# Antibody variants against a Rieske domain-containing protein

The target is a Rieske domain-containing protein from Aspergillaceae.

Target sequence: MNPFTRATAAWHLVGLASEFPSIDDDNRIVPRCKAFNIPKTNGAIEPVEDIDLPGELKDQVLVFKYKGKYHAIDHQCPHSSFPLSRGNLFDIEDFGIVLSAGLTCPKHGWSFDIFSGRADRGNYTLKVWEVQLRDSSAPESTDQEVWL

Starting antibody Fv, numbered sequentially along each chain: VH: EVQLVESGGGLVQPGGSLRLSCAASGFTFSKFRMNWVRQAPGKGLEWVGEIGIRAFKGTTHYAESVKGRFTISRDDSKNSLYLQMNSLKTEDTAVYYCARDAYGYGIYETIFDHEMPWGQGTTVTVSS VL: DIVMTQTPLSLSVTPGQPASISCKSSQSLLDVDGKSDLNWVLQKPGQSPQRLIYEASNRDSGVPDRFSGSGSGTDFTLKISRVEAEDVGVYYCMQSIKGLTFGQGTKLEIK

Structure prediction before any mutation:
């Protein structure tokens, strides 16, 4: 039984929408992402100060916006220990129609669907976290809050 | 039953070109990564290269010994894998096998046999 | 590049006796879950290769339980508990963590 599940976790504020510029024509996630250490029990989410030196990747979540859509995924590659912030984003297409989006881990070149978590090979699943946008608590702000 | 059938082998002179085909059946070809593996006479198995699924851009990778001379492609509408071999050398003489990756995109282990199927091979002889 | 080294390269076994083949990888084949992307492949005389073992220790469908794989990371072993005539051929270890790389092969013969 997995001791860390979404059903037992509280929602966490990870920032304002303006803090996450959309990754559109550049397939690199860094520097337009944030990572957070998720507590295993009740506790506050802790931001990762330096994405290039993230420390232990276990229980870290990577948050970013790709072509206007927010994504939250485990920072650790489910096949290797490599940080997925170093990976490359791409559209998953069939006959020129965009069906989904993917991320290639550069360690061994394995790719994962960032909507479903499905890998292109092997029996591995990337954990994908739910992201919510909520109205700002600040009066007259048009910026939204990003919750994980 | 999963089947892979290679064809297109033959005798060719050094510097020549040859195109191999691998016809696939019994599985959803478009969901699987594919490999070419070769075996020189009396020698062991040597990986030639791989091609990813089209949905993930069909990215190819090659062994250093063939890089720049060989090109792997696929046609999912024909369930076919190809190996274009240019600038052939005598050391390219081998039986060439196609092999499917064990796991397909979006296919779970419990429904399909996750074996790594191989074809029967096709023989390429490069000599003057 | 990942180098796979097998020992022995040739093995002659009396029927009914055990056999053991070693494989070393120049790099760790471990994943996050502690699985190893190490495979054993058999090529019987005149036949195409076929995979016997995946993830170091899991038998493919239809592979007799006298075949067992063990090891982790960089050191792996294939054992045949009681060799039969149908087991003759060349055994390869093969990494699948990044591309495919084969060991040199171990030829198994009946004495």
């Amino acid at each position: 039984m997995n001791p860390f599940t979404r059903a037992t976790a509280a929602w966490h504020l990870v920032g304002l929408a303006s803090e996450f510029p959309s990754i559109d024509d550049d397939n690199r996630i860094v520097p337009r992402c944030k990572a957070f250490n998720i507590p295993k029990t009740n506790g506050a989410i802790e931001p990762v100060e330096d994405i290039d030196l993230p420390g232990e990747l276990k229980d870290q979540v990577l948050v970013f916006k790709y072509k206007g859509k927010y994504h939250a995924i485990d920072h650790q590659c489910p096949h290797s220990s490599f940080p997925l912030s170093r990976g490359n984003l791409f559209d998953i297409e069939d006959f020129g129609i965009v069906l989904s989006a993917g991320l290639t881990c550069p360690k061994h070149g394995w790719s994962f669907d960032i909507f479903s978590g499905r890998a292109d090979r092997g029996n591995y699943t990337l954990k994908v976290w739910e992201v919510q946008l909520r109205d700002s608590s600040a009066p007259e702000s048009t910026d939204q809050e990003v919750w994980l | 039953e999963v089947q892979l059938v290679e064809s297109g082998g033959g005798l060719v002179q050094p510097g020549g070109s040859l195109r191999l085909s691998c016809a696939a059946s019994g599985f959803t070809f478009s969901k699987f990564r594919m490999n070419w593996v070769r075996q020189a006479p009396g020698k062991g198995l040597e990986w030639v290269g791989e091609i990813g699924i089209r949905a993930f851009k069909g990215t190819t990778h090659y062994a250093e010994s063939v890089k720049g001379r060989f090109t792997i492609s696929r046609d999912d509408s024909k369930n076919s894998l190809y190996l274009q071999m240019n600038s052939l050398k005598t050391e390219d003489t081998a039986v060439y096998y196609c092999a499917r990756d064990a796991y397909g995109y979006g296919i779970y282990e419990t429904i399909f046999d996750h074996e790594m199927p191989w074809g029967q091979g096709t023989t390429v002889t490069v000599s003057s | 590049d990942i180098v796979m080294t097998q020992t022995p390269l040739s093995l002659s076994v009396t029927p009914g006796q055990p056999a053991s083949i070693s494989c070393k990888s120049s790099q760790s084949l471990l994943d996050v879950d502690g699985k190893s992307d190490l495979n054993w492949v058999l090529q019987k005389p005149g036949q195409s290769p076929q995979r016997l073992i995946y993830e170091a220790s899991n038998r493919d469908s239809g592979v007799p339980d006298r075949f067992s794989g063990s090891g982790s990371g960089t050191d792996f072993t294939l054992k045949i508990s009681r060799v039969e005539a149908e087991d003759v051929g060349v055994y390869y270890c093969m990494q699948s963590i990044k591309g495919l790389t084969f060991g040199q092969g171990t030829k198994l013969e009946i004495k």

All structures and outcomes here are computed predictions, not laboratory measurements.

## Light-chain Asp31Asn

Swapping light-chain Asp31 for Asn makes predicted binding stronger. Both side chains sit in CDR-L1, lie against target His79 and Tyr124, and hydrogen-bond to Tyr124, so this site may prefer a polar group without a charge. Heavy-chain Ile107 also gains contact with target Leu99. This variant becomes the working design.

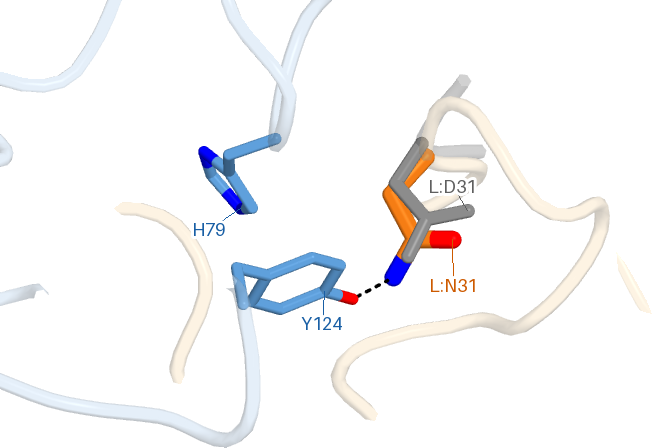
Light-chain Asp31Asn, with the old side chain gray, the new one orange, and target His79 and Tyr124 blue. The close-ups each come from a single predicted structure, whose polar contacts are dashed; the text counts only contacts that most of the models share.

## Light-chain Asp33Ser

Light-chain Asp33Ser leaves predicted binding about the same. The aspartate only grazes target Tyr124 and serine finds no steady partner, suggesting a peripheral position. Light-chain Val32 loses its contacts with target His79, while heavy-chain Gly106 gains a backbone hydrogen bond to target Arg118. The working design keeps aspartate.

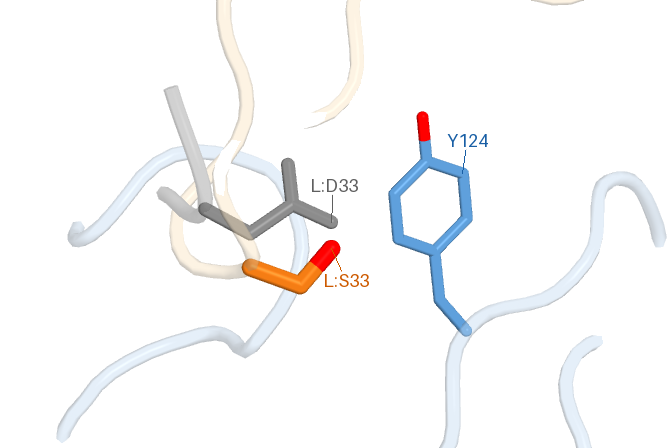
Light-chain Asp33Ser beside target Tyr124.

## Heavy-chain Phe56Thr and light-chain Asp37Tyr

With heavy-chain Phe56Thr and light-chain Asp37Tyr, predicted binding is far weaker. In the working design, the CDR-H2 phenylalanine rests on target Phe90, Ile92, Ser111 and Asp120, and the CDR-L1 aspartate hydrogen-bonds to target His79 and Tyr124. The variant cannot be placed reliably, so its contacts are unknown. Losing either the aromatic packing or the polar bonds could be responsible, and neither swap is kept.

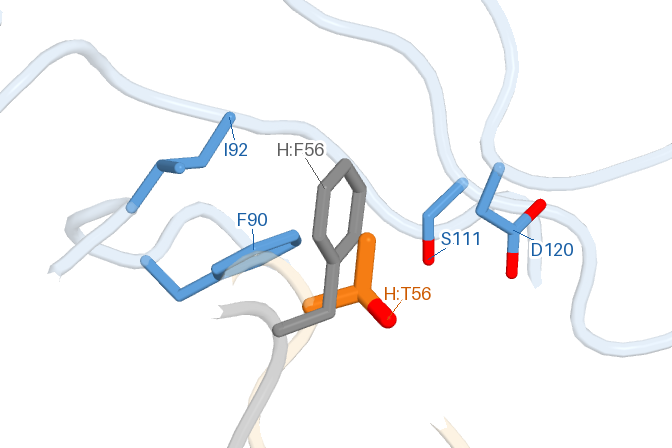
Heavy-chain Phe56Thr, overlaid on the working design's pose, with target Phe90, Ile92, Ser111 and Asp120.

## Light-chain Val32Ala and Ile97Val

Light-chain Val32Ala and Ile97Val together come out about level in the prediction. Alanine retains contact with target Pro78 and the backbone hydrogen bond to His79, but gives up packing against His79, Ser80 and Ser81. The shorter CDR-L3 valine loses target His79 while keeping His108 and a backbone hydrogen bond to Trp110. The lost packing appears dispensable, and the working design stands.

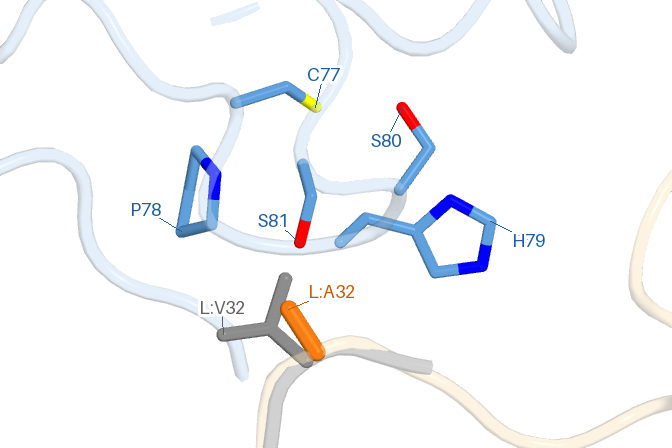
Light-chain Val32Ala against the target loop from Cys77 to Ser81.

## Heavy-chain Gly106Asp and light-chain Ile97Val

Combining heavy-chain Gly106Asp with light-chain Ile97Val gives a better predicted binder. In CDR-H3, aspartate merely brushes target Arg118, as glycine does. Valine again holds target His108 and Trp110 but not His79, and heavy-chain Arg54 loses its salt bridge to target Asp94. An acid near Arg118 might offer some attraction, but the contacts do not explain the gain, and neither swap is isolated. Both enter the working design.

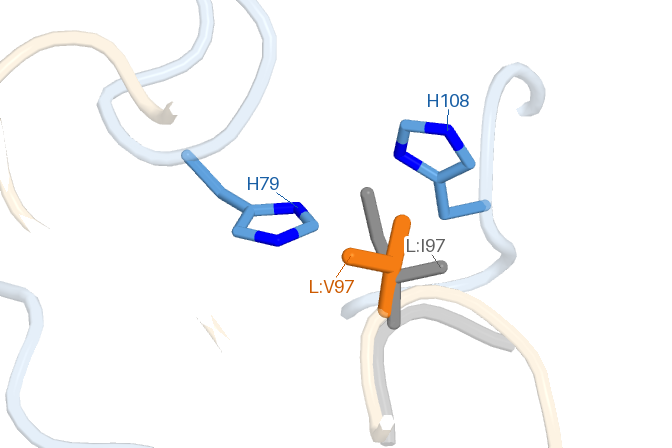
Light-chain Ile97Val with target His79 and His108.

## Light-chain Lys98Phe

Predicted binding is essentially unchanged by light-chain Lys98Phe. Both residues lean on target His108, which suggests that this CDR-L3 contact needs hydrocarbon surface more than charge. Elsewhere, the salt bridge from heavy-chain Lys57 to target Glu93 disappears. The swap is not adopted.

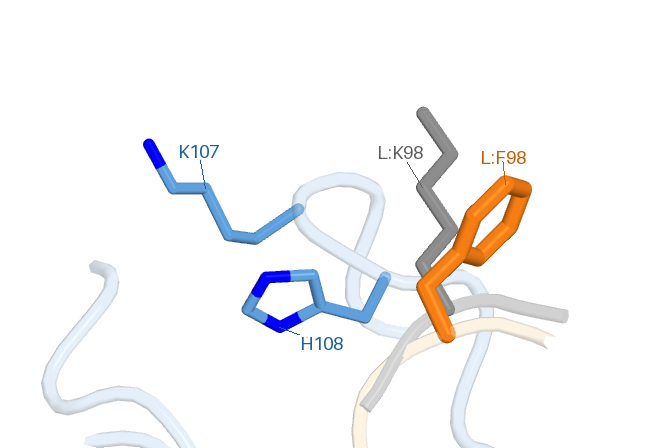
Light-chain Lys98Phe near target Lys107 and His108.

## Heavy-chain Phe56Tyr and Glu109Trp

This step, heavy-chain Phe56Tyr with Glu109Trp, comes out behind in the prediction. Tyrosine covers the same target residues as phenylalanine, and tryptophan, like glutamate, hardly reaches target Arg118. Heavy-chain Arg33 and Tyr103 lose packing against target Asp120 and Arg121, respectively. Either the added hydroxyl or the bulky indole may disturb the fit, and both swaps are dropped.

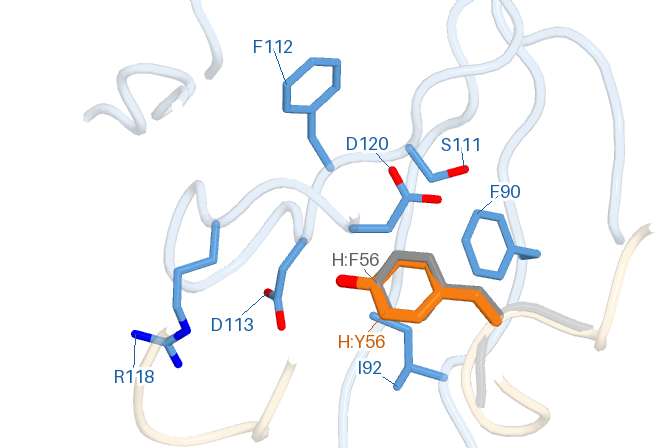
Heavy-chain Phe56Tyr among target residues including Phe90, Ile92, Ser111 and Asp120.

## Heavy-chain Asp106Tyr and light-chain Ser96Gly

Heavy-chain Asp106Tyr plus light-chain Ser96Gly weakens predicted binding. Before and after, these positions only skim target Arg118 and Trp110, respectively. However, light-chain Asp37 loses its hydrogen bonds to target His79 and Tyr124, and heavy-chain Arg33 its packing against target Asp120. The cost may be indirect, perhaps through a looser CDR-L3 or an altered CDR-H3. Neither swap is retained.

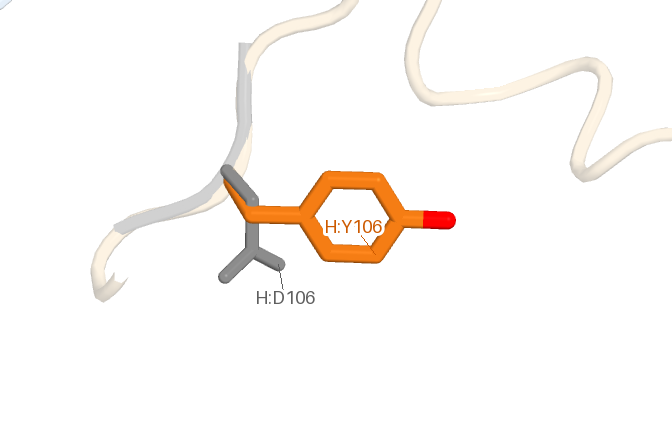
Heavy-chain Asp106Tyr, with no target residue close enough to draw.

## Heavy-chain Thr110Ser and light-chain Val32Ser

The prediction hardly moves with heavy-chain Thr110Ser and light-chain Val32Ser. The heavy-chain position stays at the fringe of target Arg118. The light-chain serine trades packing against target Pro78 and Ser80 for a hydrogen bond to the Pro78 backbone, possibly an even exchange. The working design is unchanged.

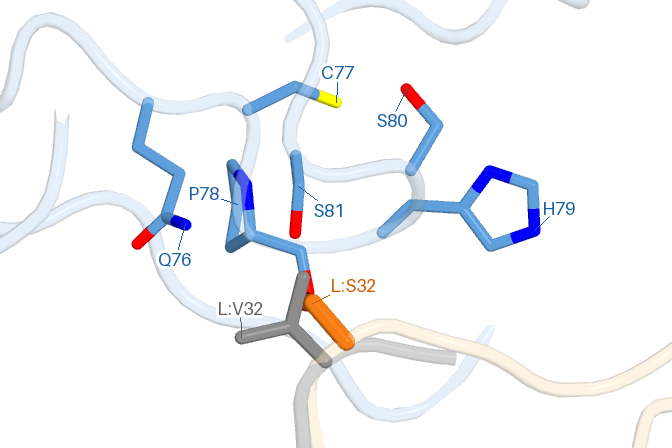
Light-chain Val32Ser along target residues Gln76 to Ser81.

## Light-chain Val32Leu

Light-chain Val32Leu yields a comparable predicted binder. The longer side chain reaches target Gln76 and still meets Pro78 and Ser80, but contact with Ser81 and the backbone hydrogen bond to His79 are lost. Gains and losses seem to balance, and valine stays.

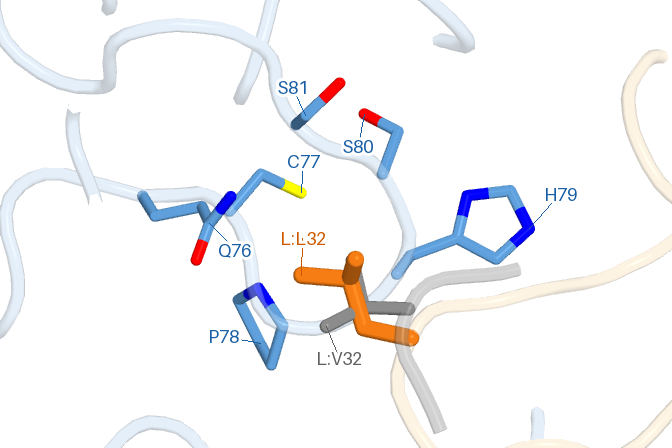
Light-chain Val32Leu beside target residues Gln76 to Ser81.

## Heavy-chain Lys57Arg and light-chain Asp37Ile

Pairing heavy-chain Lys57Arg with light-chain Asp37Ile makes a poorer predicted binder. Arginine preserves the charge and the contact with target Phe90, but not lysine's salt bridge to Glu93. Isoleucine touches target Tyr124, yet its side chain cannot replace aspartate's hydrogen bonds to His79 and Tyr124. The same salt bridge vanishes without evident cost in the Lys98Phe step, which points tentatively to the hydrogen bonds. Both swaps are set aside.

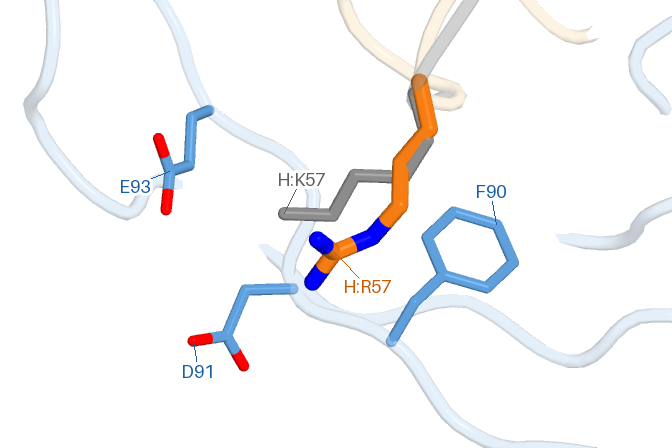
Heavy-chain Lys57Arg with target Phe90, Asp91 and Glu93.

## Light-chain Val32Ile

With light-chain Val32Ile, predicted binding holds roughly steady. Isoleucine meets target Gln76 and Pro78, giving up Ser80, Ser81 and the backbone hydrogen bond to His79. This target loop apparently accepts varied small or aliphatic partners without favoring one. The working design retains valine.

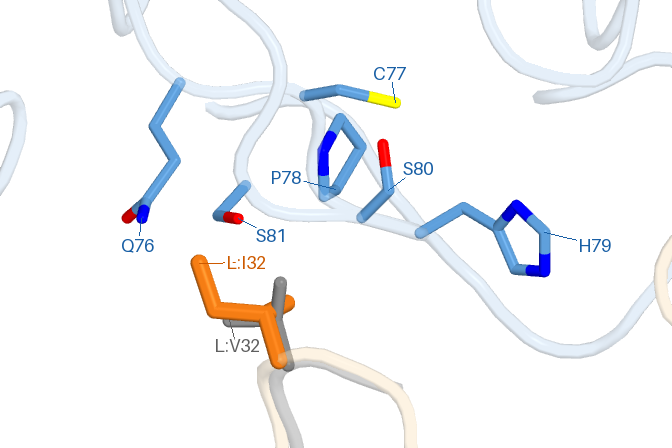
Light-chain Val32Ile facing target residues Gln76 to Ser81.

## Heavy-chain Ile107Gly and light-chain Asn31Gln

Heavy-chain Ile107Gly with light-chain Asn31Gln falls far behind in the prediction. Glycine loses both isoleucine's packing against target Leu99 and its backbone hydrogen bond to Arg118, and may make CDR-H3 more flexible. Glutamine keeps asparagine's contacts and adds a hydrogen bond to target His79. Glycine is thus the likelier cause, although other contacts shift too and the swaps are not separated. Neither is carried forward.

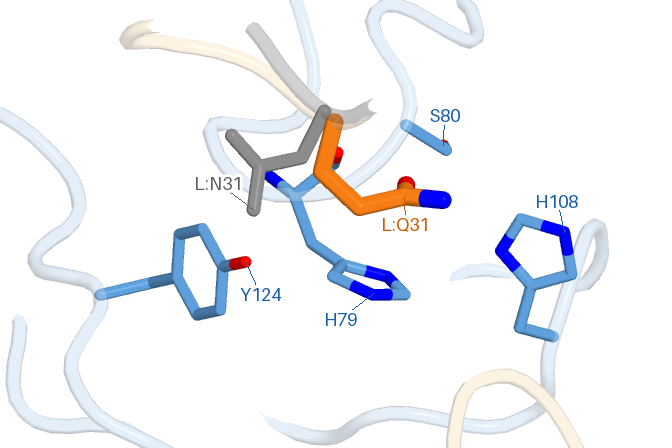
Light-chain Asn31Gln with target His79, Ser80, His108 and Tyr124.

## Heavy-chain Glu50Tyr and light-chain Ser96Asp

Predicted binding is much weaker after heavy-chain Glu50Tyr and light-chain Ser96Asp. Tyrosine forfeits glutamate's salt bridge to target Arg121 and finds no stable contact, while heavy-chain Arg33 loses its bridge to target Asp120. The new aspartate gains a backbone hydrogen bond to Arg121, apparently too little to replace the paired charges. The working design takes neither swap.

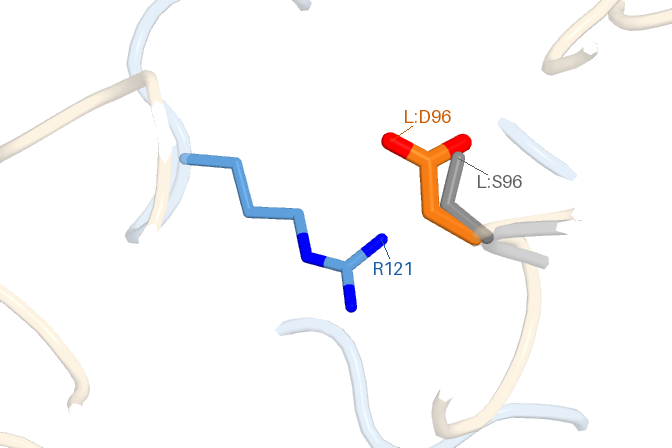
Light-chain Ser96Asp near target Arg121.

## Heavy-chain Ala55Leu

Heavy-chain Ala55Leu comes out ahead in the prediction. Alanine in CDR-H2 makes only glancing contact with the target strand from Phe90 to Glu93, whereas leucine settles against Ile92 and Asp94, plausibly burying more nonpolar surface. Alongside it, heavy-chain Arg54 regains its salt bridge to target Asp94, and heavy-chain Lys57 hydrogen-bonds to the backbone of target Asp91. Leucine joins the working design.

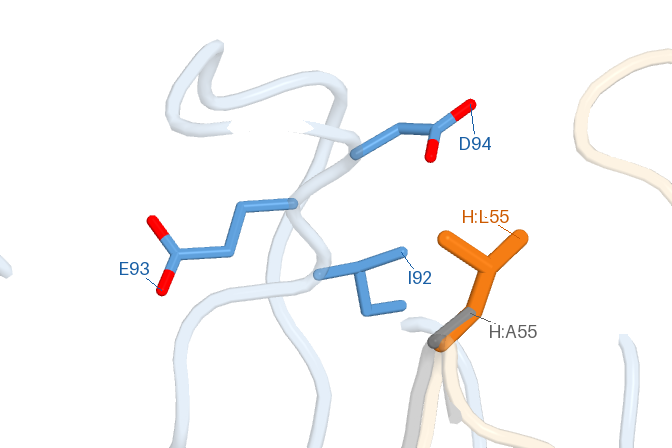
Heavy-chain Ala55Leu against target Ile92, Glu93 and Asp94.

## Heavy-chain Arg33Val

The heavy-chain Arg33Val variant is a poorer predicted binder. The CDR-H1 arginine lies against target Asp120 and Arg121 and forms a salt bridge with Asp120, while valine touches only Arg121. The hold on Asp120 seems to outweigh any repulsion between the neighboring arginines, so Arg33 remains.

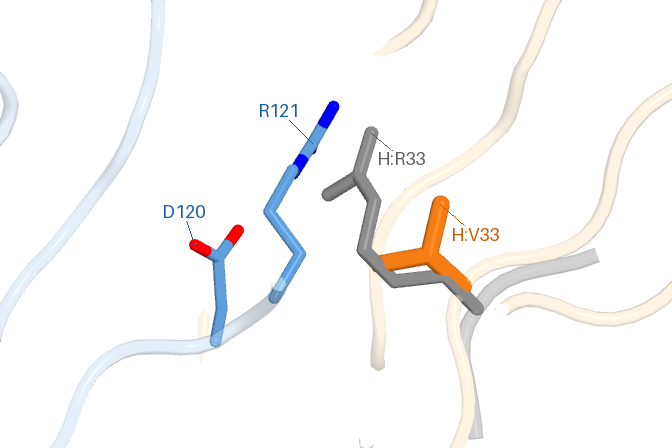
Heavy-chain Arg33Val with target Asp120 and Arg121.

## Heavy-chain Glu109Gly and light-chain Asn31Asp

Together, heavy-chain Glu109Gly and light-chain Asn31Asp give weaker predicted binding. The contacts do not show why: the heavy-chain position still grazes target Arg118, and the light-chain position keeps target His79 and Tyr124. The result agrees with the first step's preference for asparagine, though glycine may contribute. Both swaps are left out.

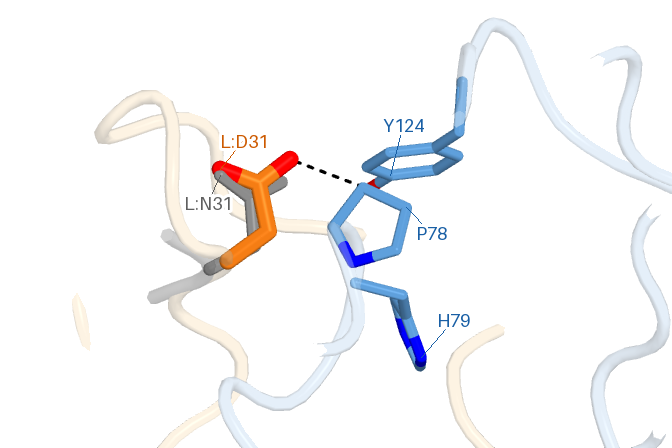
Light-chain Asn31Asp beside target Pro78, His79 and Tyr124.

## The resulting design

The best design overall carries heavy-chain Ala55Leu and Gly106Asp with light-chain Asp31Asn and Ile97Val. Its predicted binding is far stronger than the starting design's, and its interface is modelled with confidence.

Final sequence: VH: EVQLVESGGGLVQPGGSLRLSCAASGFTFSKFRMNWVRQAPGKGLEWVGEIGIRLFKGTTHYAESVKGRFTISRDDSKNSLYLQMNSLKTEDTAVYYCARDAYGYDIYETIFDHEMPWGQGTTVTVSS VL: DIVMTQTPLSLSVTPGQPASISCKSSQSLLNVDGKSDLNWVLQKPGQSPQRLIYEASNRDSGVPDRFSGSGSGTDFTLKISRVEAEDVGVYYCMQSVKGLTFGQGTKLEIK

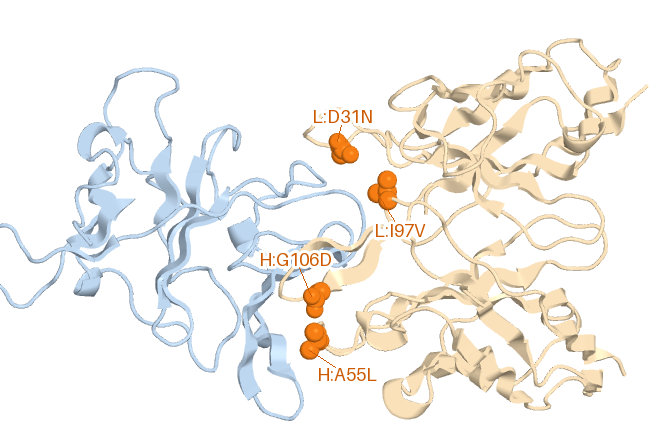
The final complex, with the target pale blue, the binder pale orange, and side chains that differ from the start as orange spheres.

## What this target wants from a binder

Along the target's strands, the predictions favor nonpolar side chains: heavy-chain Leu55 and Phe56 around target Ile92, and heavy-chain Ile107 on target Leu99. Basic heavy-chain Arg54 and Lys57 complement target Asp94 and Glu93, though their salt bridges come and go. Charge matching appears more important at target Asp120 and Arg121, met by heavy-chain Arg33 and Glu50.

At target His79 and Tyr124, the predictions favor hydrogen-bonding partners, namely neutral light-chain Asn31 and acidic Asp37. Light-chain positions 32, 33 and 98 tolerate the alternatives tried, and 97 accommodates isoleucine or valine.

Single swaps argue against a negative charge at light-chain 31, a residue as small as alanine at heavy-chain 55, and losing heavy-chain Arg33. Paired swaps argue, less certainly, against replacing heavy-chain Glu50, Phe56 or light-chain Asp37, and against putting glycine at heavy-chain 107 or light-chain 96.